# Changing an antibody Fv at its interface with a DUF968 protein

The target is a DUF968 domain-containing protein from Castellaniella, possibly a single domain of it.

Target sequence: MMFPKSKPWRSPRHRRLVASLPCAACSIVGYSQAAHPNAGKGLGTKTSDILTFPLCCDRPGVRGCHSLHDQGGKVSREERTALELKYIEKTRASMIWHEWWPAEAEAEYQAAIQPLVRVVHGEAA

Starting Fv: VH: EVQLVESGGGLVKPGGSLKLSCAASGFTFSDYAMSWVRQTPEKRLEWVAMIGPKSIVTYYPDSVKGRFTISRDNAKNTLYLQMSSLRSEDTAMYYCARDDKSTNLAYWGQGTLVTVSS VL: DIQMTQSPASQSASLGESVTITCLASQTIYGSLAWYQQKPGKSPQLLIYAASTLEDGVPSRFSGSGSGTKFSFKISSLQAEDFVSYYCQQGEDLRLTFGGGTKLEIK

Predicted complex (target, then binder):
């Protein structure tokens, strides 16, 4: 038996805590949104909330890192996926550091992260 | 306002032990991670320990791992650093600091001096 | 571990001049850089976090810039009280490391 879950994990509390962290890209405090990775999209479903990472929002006169990350053309897909994995791992480390990471979060993370890890590590397939 | 007051420093021989304390007030102590940072006689700053708000996680650099133990008593609003197997290079001013979400240290105590000398 | 290389180690300047201090990180720290001021006999005081954001109450003559591996800290129109020591600190990997410091001396 491989798949006890049929839906992405959802936690509004987890997303609020992620949004309280500094932007993973520019480190600004107070403007973060919980961004889902773009890697693995293509089925029209959102990825697990456990894979969210903080990116800052747009503000008057300032384009946010979230919008810039979602915009194509500046980096390759491979570079974007590697960056998302780094943001996700950094976010997990911060959540653990704040002691906001219970055992069930770790179990969800280990299941949800494996496709991205395989892509980033350049696994031969 | 936020106050952090270190104590317990002094002169100790190499191989000896010492326990530092940091009394915290002016904020909800149990909501914040705390760190110890030392400043050597050459004025170099070195982080030496971190503890999470509920004592679930602790981190140390290799230079002190196995010799120093950070702990806290949230009922007493007090942070501790147990130092053992002390060496002359552990001579420093030891500060406690509140470690905020962005891993910057906005609040520091006044420090307590530890001298390790024969 | 992330090494922070701060330069210069010391700098002389006159009142009213501007100075720039740099920190180089051994790997990207994105924007996770703080700058501290330390007056003699006192603990360090946070001036700038997130590379460029001034802590509340810090005069606007202090500024920071940079991202990735290279960061700059500038003091414009130096005041007498600015001739003290400055440190950078990274927190990207949650294992804090500091630059070696810069002592600013009046000429």
């Amino acid at each position: 038996m491989m798949f006890p879950k049929s839906k992405p994990w959802r936690s509004p509390r987890h997303r609020r805590l992620v949004a309280s962290l500094p932007c993973a890209a520019c480190s600004i405090v107070g403007y973060s949104q919980a961004a889902h990775p773009n890697a693995g999209k293509g089925l029209g479903t959102k990825t697990s909330d456990i894979l969210t990472f903080p990116l800052c929002c747009d503000r008057p006169g300032v384009r946010g890192c979230h919008s810039l990350h979602d915009q194509g053309g500046k980096v390759s897909r491979e570079e974007r996926t590697a960056l998302e994995l780094k943001y996700i791992e950094k976010t997990r480390a911060s959540m653990i550091w704040h002691e906001w990471w219970p055992a069930e979060a770790e179990a969800e993370y280990q299941a949800a992260i494996q496709p991205l890890v395989r892509v980033v590590h350049g696994e031969a397939a | 306002e936020v106050q952090l007051v270190e104590s317990g420093g002094g002169l100790v021989k190499p191989g000896g032990s010492l326990k530092l304390s940091c009394a915290a007030s002016g904020f909800t102590f149990s909501d914040y991670a705390m760190s110890w940072v030392r400043q050597t006689p050459e004025k170099r700053l070195e982080w030496v320990a971190m503890i999470g708000p509920k004592s679930i996680v602790t981190y140390y650099p290799d230079s002190v791992k196995g010799r120093f133990t950070i702990s806290r008593d949230n009922a007493k609003n007090t942070l501790y650093l147990q130092m053992s197997s002390l060496r002359s290079e552990d001579t420093a001013m030891y500060y406690c600091a509140r470690d905020d979400k962005s891993t910057n240290l906005a609040y520091w105590g006044q420090g307590t001096l530890v001298t390790v000398s024969s | 571990d992330i090494q922070m290389t701060q330069s210069p180690a010391s700098q002389s300047a006159s009142l009213g001049e501007s100075v720039t201090i740099t920190c180089l990180a051994s790997q990207t720290i994105y924007g996770s850089l703080a700058w501290y001021q330390q007056k003699p006999g006192k603990s360090p005081q946070l001036l700038i976090y997130a590379a460029s954001t001034l802590e509340d109450g810090v005069p606007s003559r202090f500024s920071g810039s940079g991202s990735g591996t290279k960061f700059s800290f500038k003091i414009s129109s130096l005041q007498a009280e600015d001739f003290v020591s400055y440190y950078c600190q990274q927190g990207e990997d949650l294992r804090l490391t500091f630059g070696g410091g810069t002592k600013l001396e009046i000429k």

The site on the target combines a mostly loop segment, S20 to V29, with helical residues between K86 and H98 and the loop residues E99 and W100. Numbering runs sequentially along each chain rather than following an antibody scheme.

All structures and outcomes here come from computation, not experiment. Each variant is compared with its parent, the best design up to that point.

## 1. VH D99->E and VL Y30->D

This double variant is predicted to bind far less strongly than the parent. Originally, VH D99 in CDR-H3 rests against target W97, while VL Y30 in CDR-L1 grazes target A24, A25, K86, Y87 and K90. One change lengthens an acid, and the other replaces a ring with a charge. No reliable pose emerges, and neither change can be singled out.

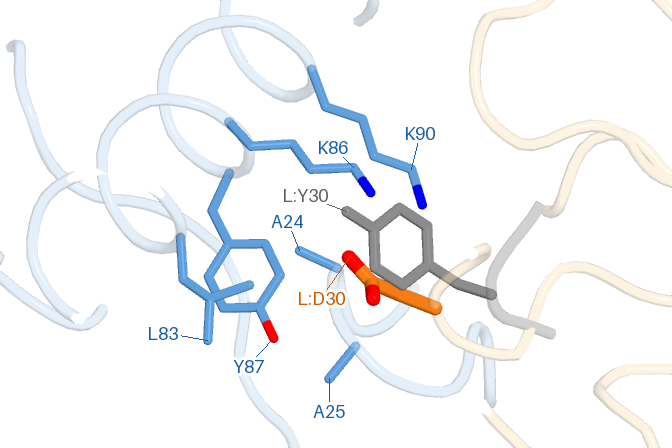
VL Y30->D near target K86, Y87 and K90, with the old side chain gray, the new one orange and target residues blue. Throughout, dashed lines are the polar contacts of just the one model drawn; the text goes by what most predictions agree on, which may be fewer bonds.

## 2. VL S32->P

The S32->P variant binds much less tightly in the model. VL S32 in CDR-L1 hydrogen-bonds to target S27 through both backbone and side chain, whereas the variant has no dependable placement. Proline lacks a hydroxyl and a backbone NH and restricts loop shape, so it probably disrupts this pairing.

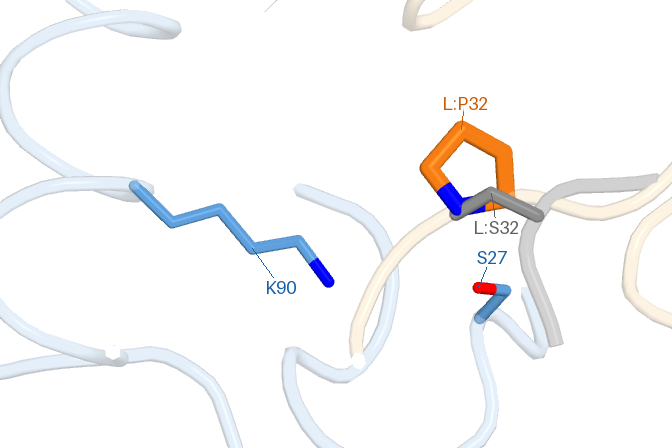
VL S32->P beside target S27 and K90.

## 3. VH D99->I and VL A50->H

Predicted binding strength for this pair is far below the parent's. VH D99 loses its charge beside target W97, and VL A50, which touches target S27 from CDR-L2, gains a bulky ring. Either could be responsible, and the pose is too uncertain to reveal new contacts.

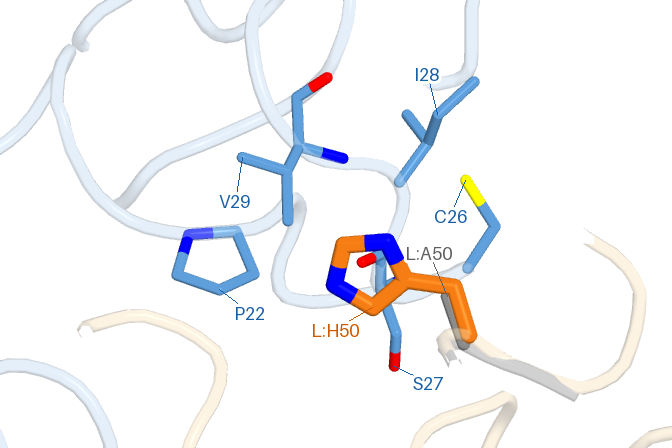
VL A50->H, laid onto the parent's pose, near target S27, I28 and V29.

## 4. VH A33->M and VH P53->L

For these two changes, computed binding is sharply lower. VH A33 in CDR-H1 sits against target W97, and VH P53 in CDR-H2 against target E99. Both replacements are larger and might crowd these contacts, but the model yields no trustworthy complex and their effects cannot be separated.

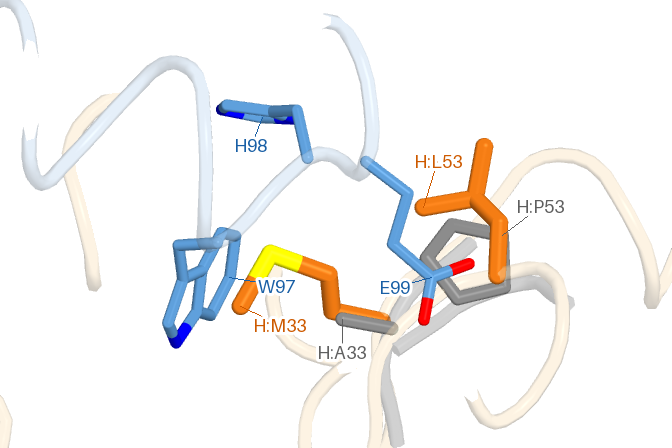
VH A33->M and P53->L, laid onto the parent's pose, near target W97, H98 and E99.

## 5. VL S32->Y

The S32->Y variant is expected to bind far more weakly than the parent. The serine's hydrogen bonds to target S27 give way to an unresolved pose. Tyrosine retains a hydroxyl but carries it on a large ring, probably too large for such a close approach.

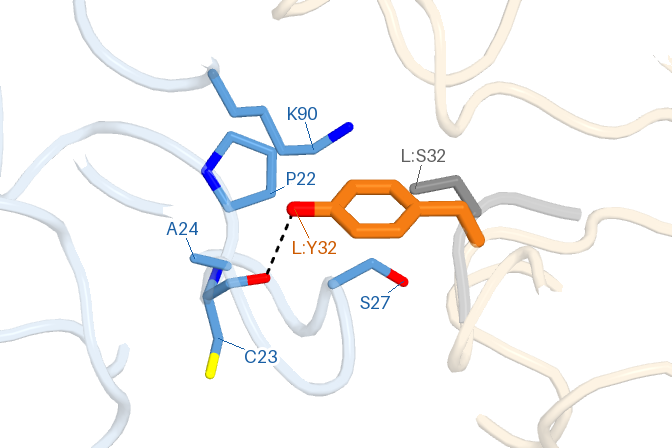
VL S32->Y near target A24, S27 and K90.

## 6. VL Y30->V

In the model, the Y30->V variant binds less tightly. Valine packs against target K86 and Y87, which tyrosine only brushes, but the Fv shifts. VL L94 gains contact with target I96, while VH V57 and Y59 lose target W97 and VL G31 loses its backbone hydrogen bond to target S27. The local gain apparently fails to repay these losses.

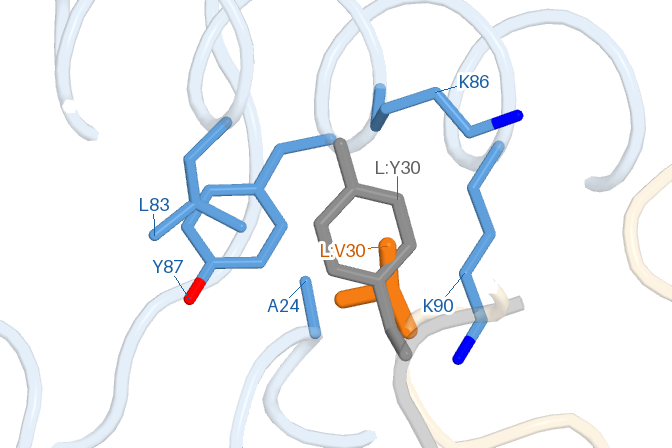
VL Y30->V near target K86, Y87 and K90, with the parent laid onto the new pose.

## 7. VH D100->S

Predicted binding strength for D100->S is higher than for the parent. In CDR-H3, the aspartate just grazes target W97, and the smaller, neutral serine grazes both W97 and H98. Meanwhile, VL S32 loses its side-chain hydrogen bond to target S27. These contacts do not explain the gain. This variant becomes the parent.

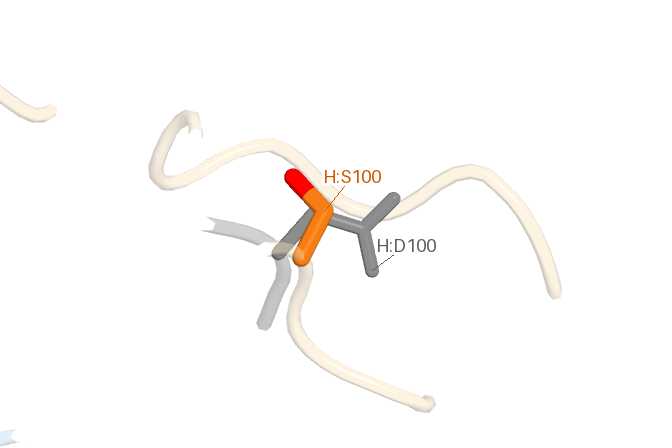
VH D100->S, with no target residue close enough to be drawn.

## 8. VH K54->D and VL L94->P

For this combination, modelled binding is much lower. In the parent, the VH K54 backbone hydrogen-bonds to target E99, and VL L94 in CDR-L3 lies against target A93 and W97. The variant finds no convincing pose. Aspartate could repel E99, or proline could distort CDR-L3, but neither is tested alone.

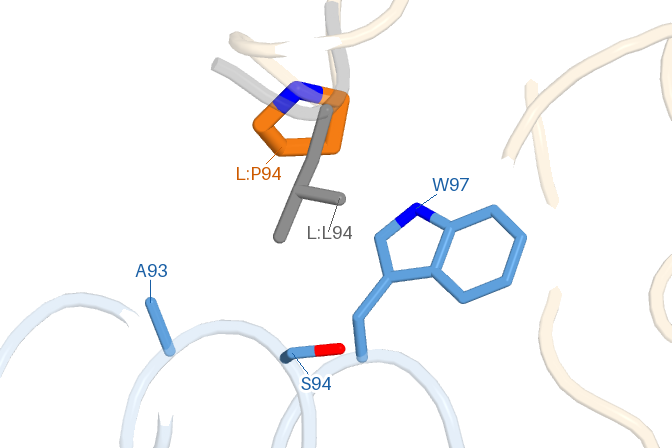
VL L94->P, laid onto the parent's pose, near target A93, S94 and W97.

## 9. VH S100->I

The S100->I variant is predicted to bind less strongly than the parent. Serine's light touch on target W97 and H98 disappears, and neighboring VH K101 loses its packing against target H98 and W100. The branched, hydrophobic isoleucine may reshape CDR-H3 while gaining no steady contact itself.

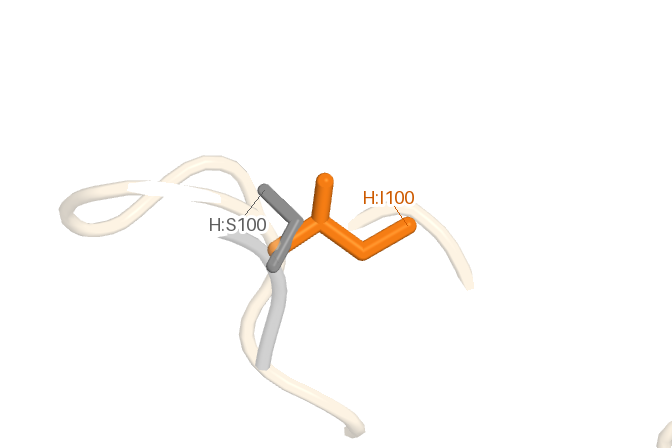
VH S100->I, with no target residue near enough to appear.

## 10. VH P53->E

The P53->E variant binds far less tightly in the calculation. Proline packs against target E99, whereas the glutamate variant cannot be placed with confidence. Like charges may repel, but losing proline's compact ring could also unsettle CDR-H2, whose residues 54 to 57 form backbone hydrogen bonds to E99.

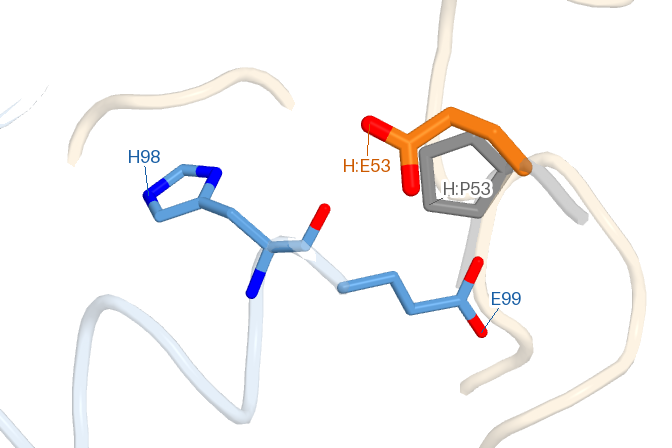
VH P53->E, laid onto the parent's pose, beside target H98 and E99.

## 11. VH T58->K and VL S32->N

Expected binding strength for this pair exceeds the parent's. VH position 58 in CDR-H2 makes no lasting target contact as either threonine or lysine. VL N32, still compact and polar, keeps the serine's backbone hydrogen bond to target S27. The contacts do not account for the improvement, and neither change can take the credit alone. Both are carried forward.

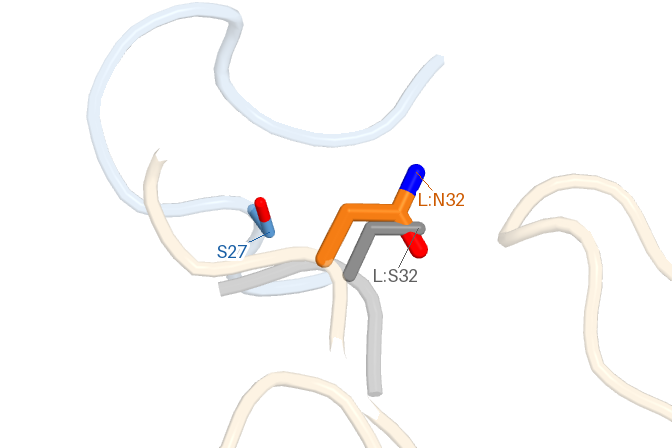
VL S32->N beside target S27.

## 12. VH P53->R

For P53->R, predicted binding is much lower. Arginine replaces proline's packing on target E99 with hydrogen bonds to the backbone of target H98 and E99. Since both charges fare badly here, the position probably depends on proline's size and rigidity more than on electrostatics.

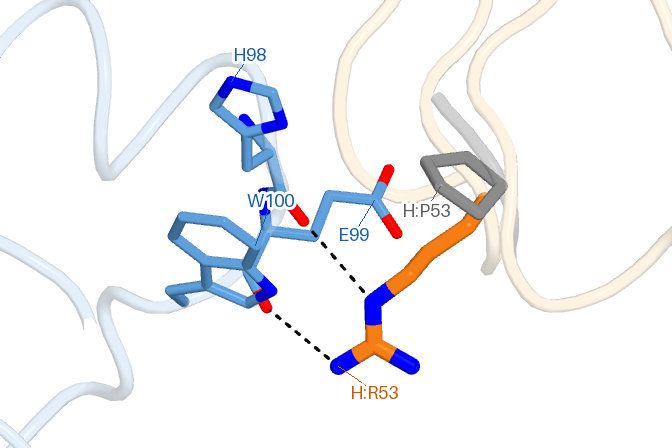
VH P53->R near target H98, E99 and W100.

## 13. VL A50->V

The A50->V variant is computed to bind far less strongly than the parent. Alanine now only skims target S27 and I28, whereas valine presses against S27. However, VL Y30 loses target A25, and the VL framework residue Y49 loses target V29. The extra bulk seems to push the target loop away from these neighbors.

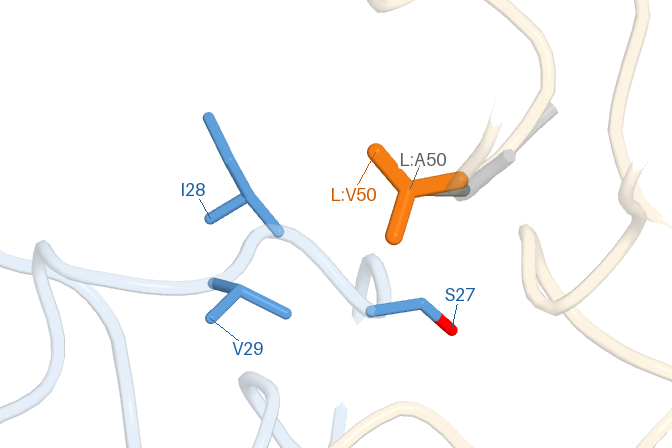
VL A50->V beside target S27, I28 and V29.

## 14. VL L94->Y

The L94->Y variant binds more tightly in the model. Tyrosine preserves leucine's packing on target A93 and W97, and adds both packing and a hydrogen bond with target S94. A ring tipped with a hydroxyl plausibly suits this helical surface, where nonpolar and polar groups adjoin. The change joins the parent.

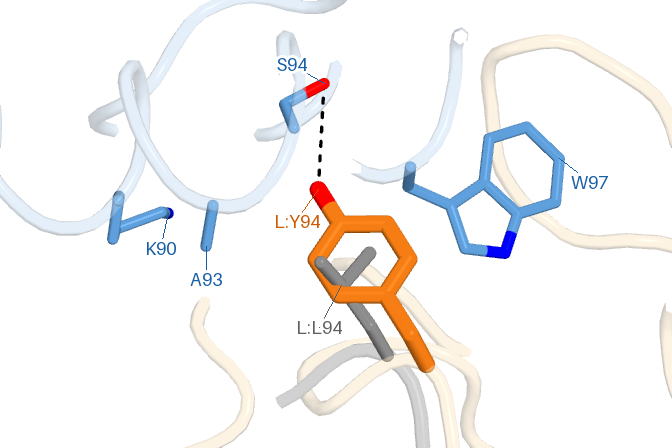
VL L94->Y against target A93, S94 and W97.

## 15. VH D99->Q and VL G31->R

Predicted binding strength for this pair is far lower than for the parent. VH Q99 packs on target W97, as aspartate does. VL R31 contacts target C26 but lacks glycine's backbone hydrogen bond to target S27, while VL A50 and T53 gain packing on target S27 and I28, respectively. The lost bond may matter, although the changes are not tested separately.

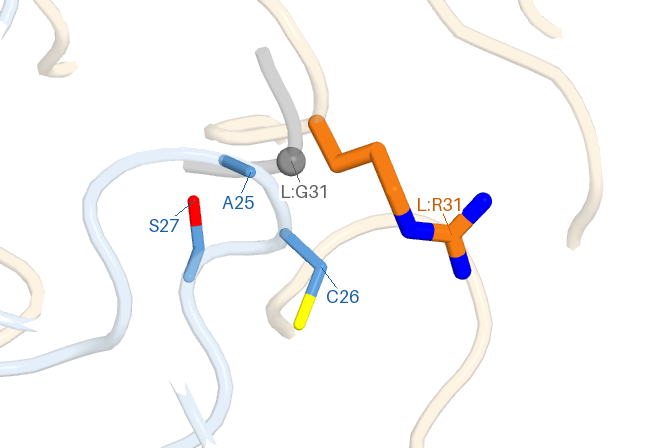
VL G31->R near target A25, C26 and S27.

## The resulting design and what the target favors

The best design is variant 14, carrying VH T58->K and D100->S with VL S32->N and L94->Y. Its interface is confidently modelled, and its predicted binding is far stronger than that of the starting Fv.

Final Fv: VH: EVQLVESGGGLVKPGGSLKLSCAASGFTFSDYAMSWVRQTPEKRLEWVAMIGPKSIVKYYPDSVKGRFTISRDNAKNTLYLQMSSLRSEDTAMYYCARDSKSTNLAYWGQGTLVTVSS VL: DIQMTQSPASQSASLGESVTITCLASQTIYGNLAWYQQKPGKSPQLLIYAASTLEDGVPSRFSGSGSGTKFSFKISSLQAEDFVSYYCQQGEDYRLTFGGGTKLEIK

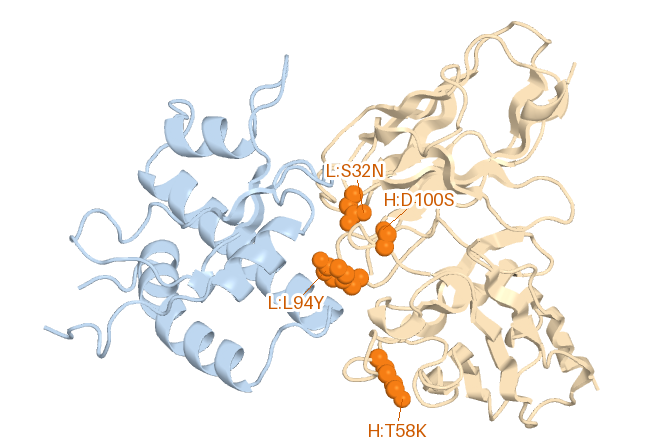
The final complex, with the target pale blue, the Fv pale orange and the changed side chains as orange spheres.

The predictions favor a binder that surrounds target W97, here with VH A33, M50, V57, Y59, D99 and T103 and VL Y94. Target E99 is held by the backbone of VH residues 54 to 57, with proline preferred at 53. Beside target S94, tyrosine is favored over leucine at VL 94. Target K90 pairs with acidic VL E92 and contacts aromatic VL Y30.

Around target S27, the predictions favor backbone hydrogen bonds from VL G31 and a compact polar residue at VL 32, with alanine at VL 50 and Y49 against target V29. At VH 100, small, neutral serine does best among the residues tried.

Changes to avoid include proline or tyrosine at VL 32, valine at VL 30 or 50, isoleucine at VH 100, and glutamate or arginine at VH 53. Keeping VH D99 is prudent, though it is only ever replaced alongside another change. Throughout, a new contact appears to be a poor bargain when it displaces established ones.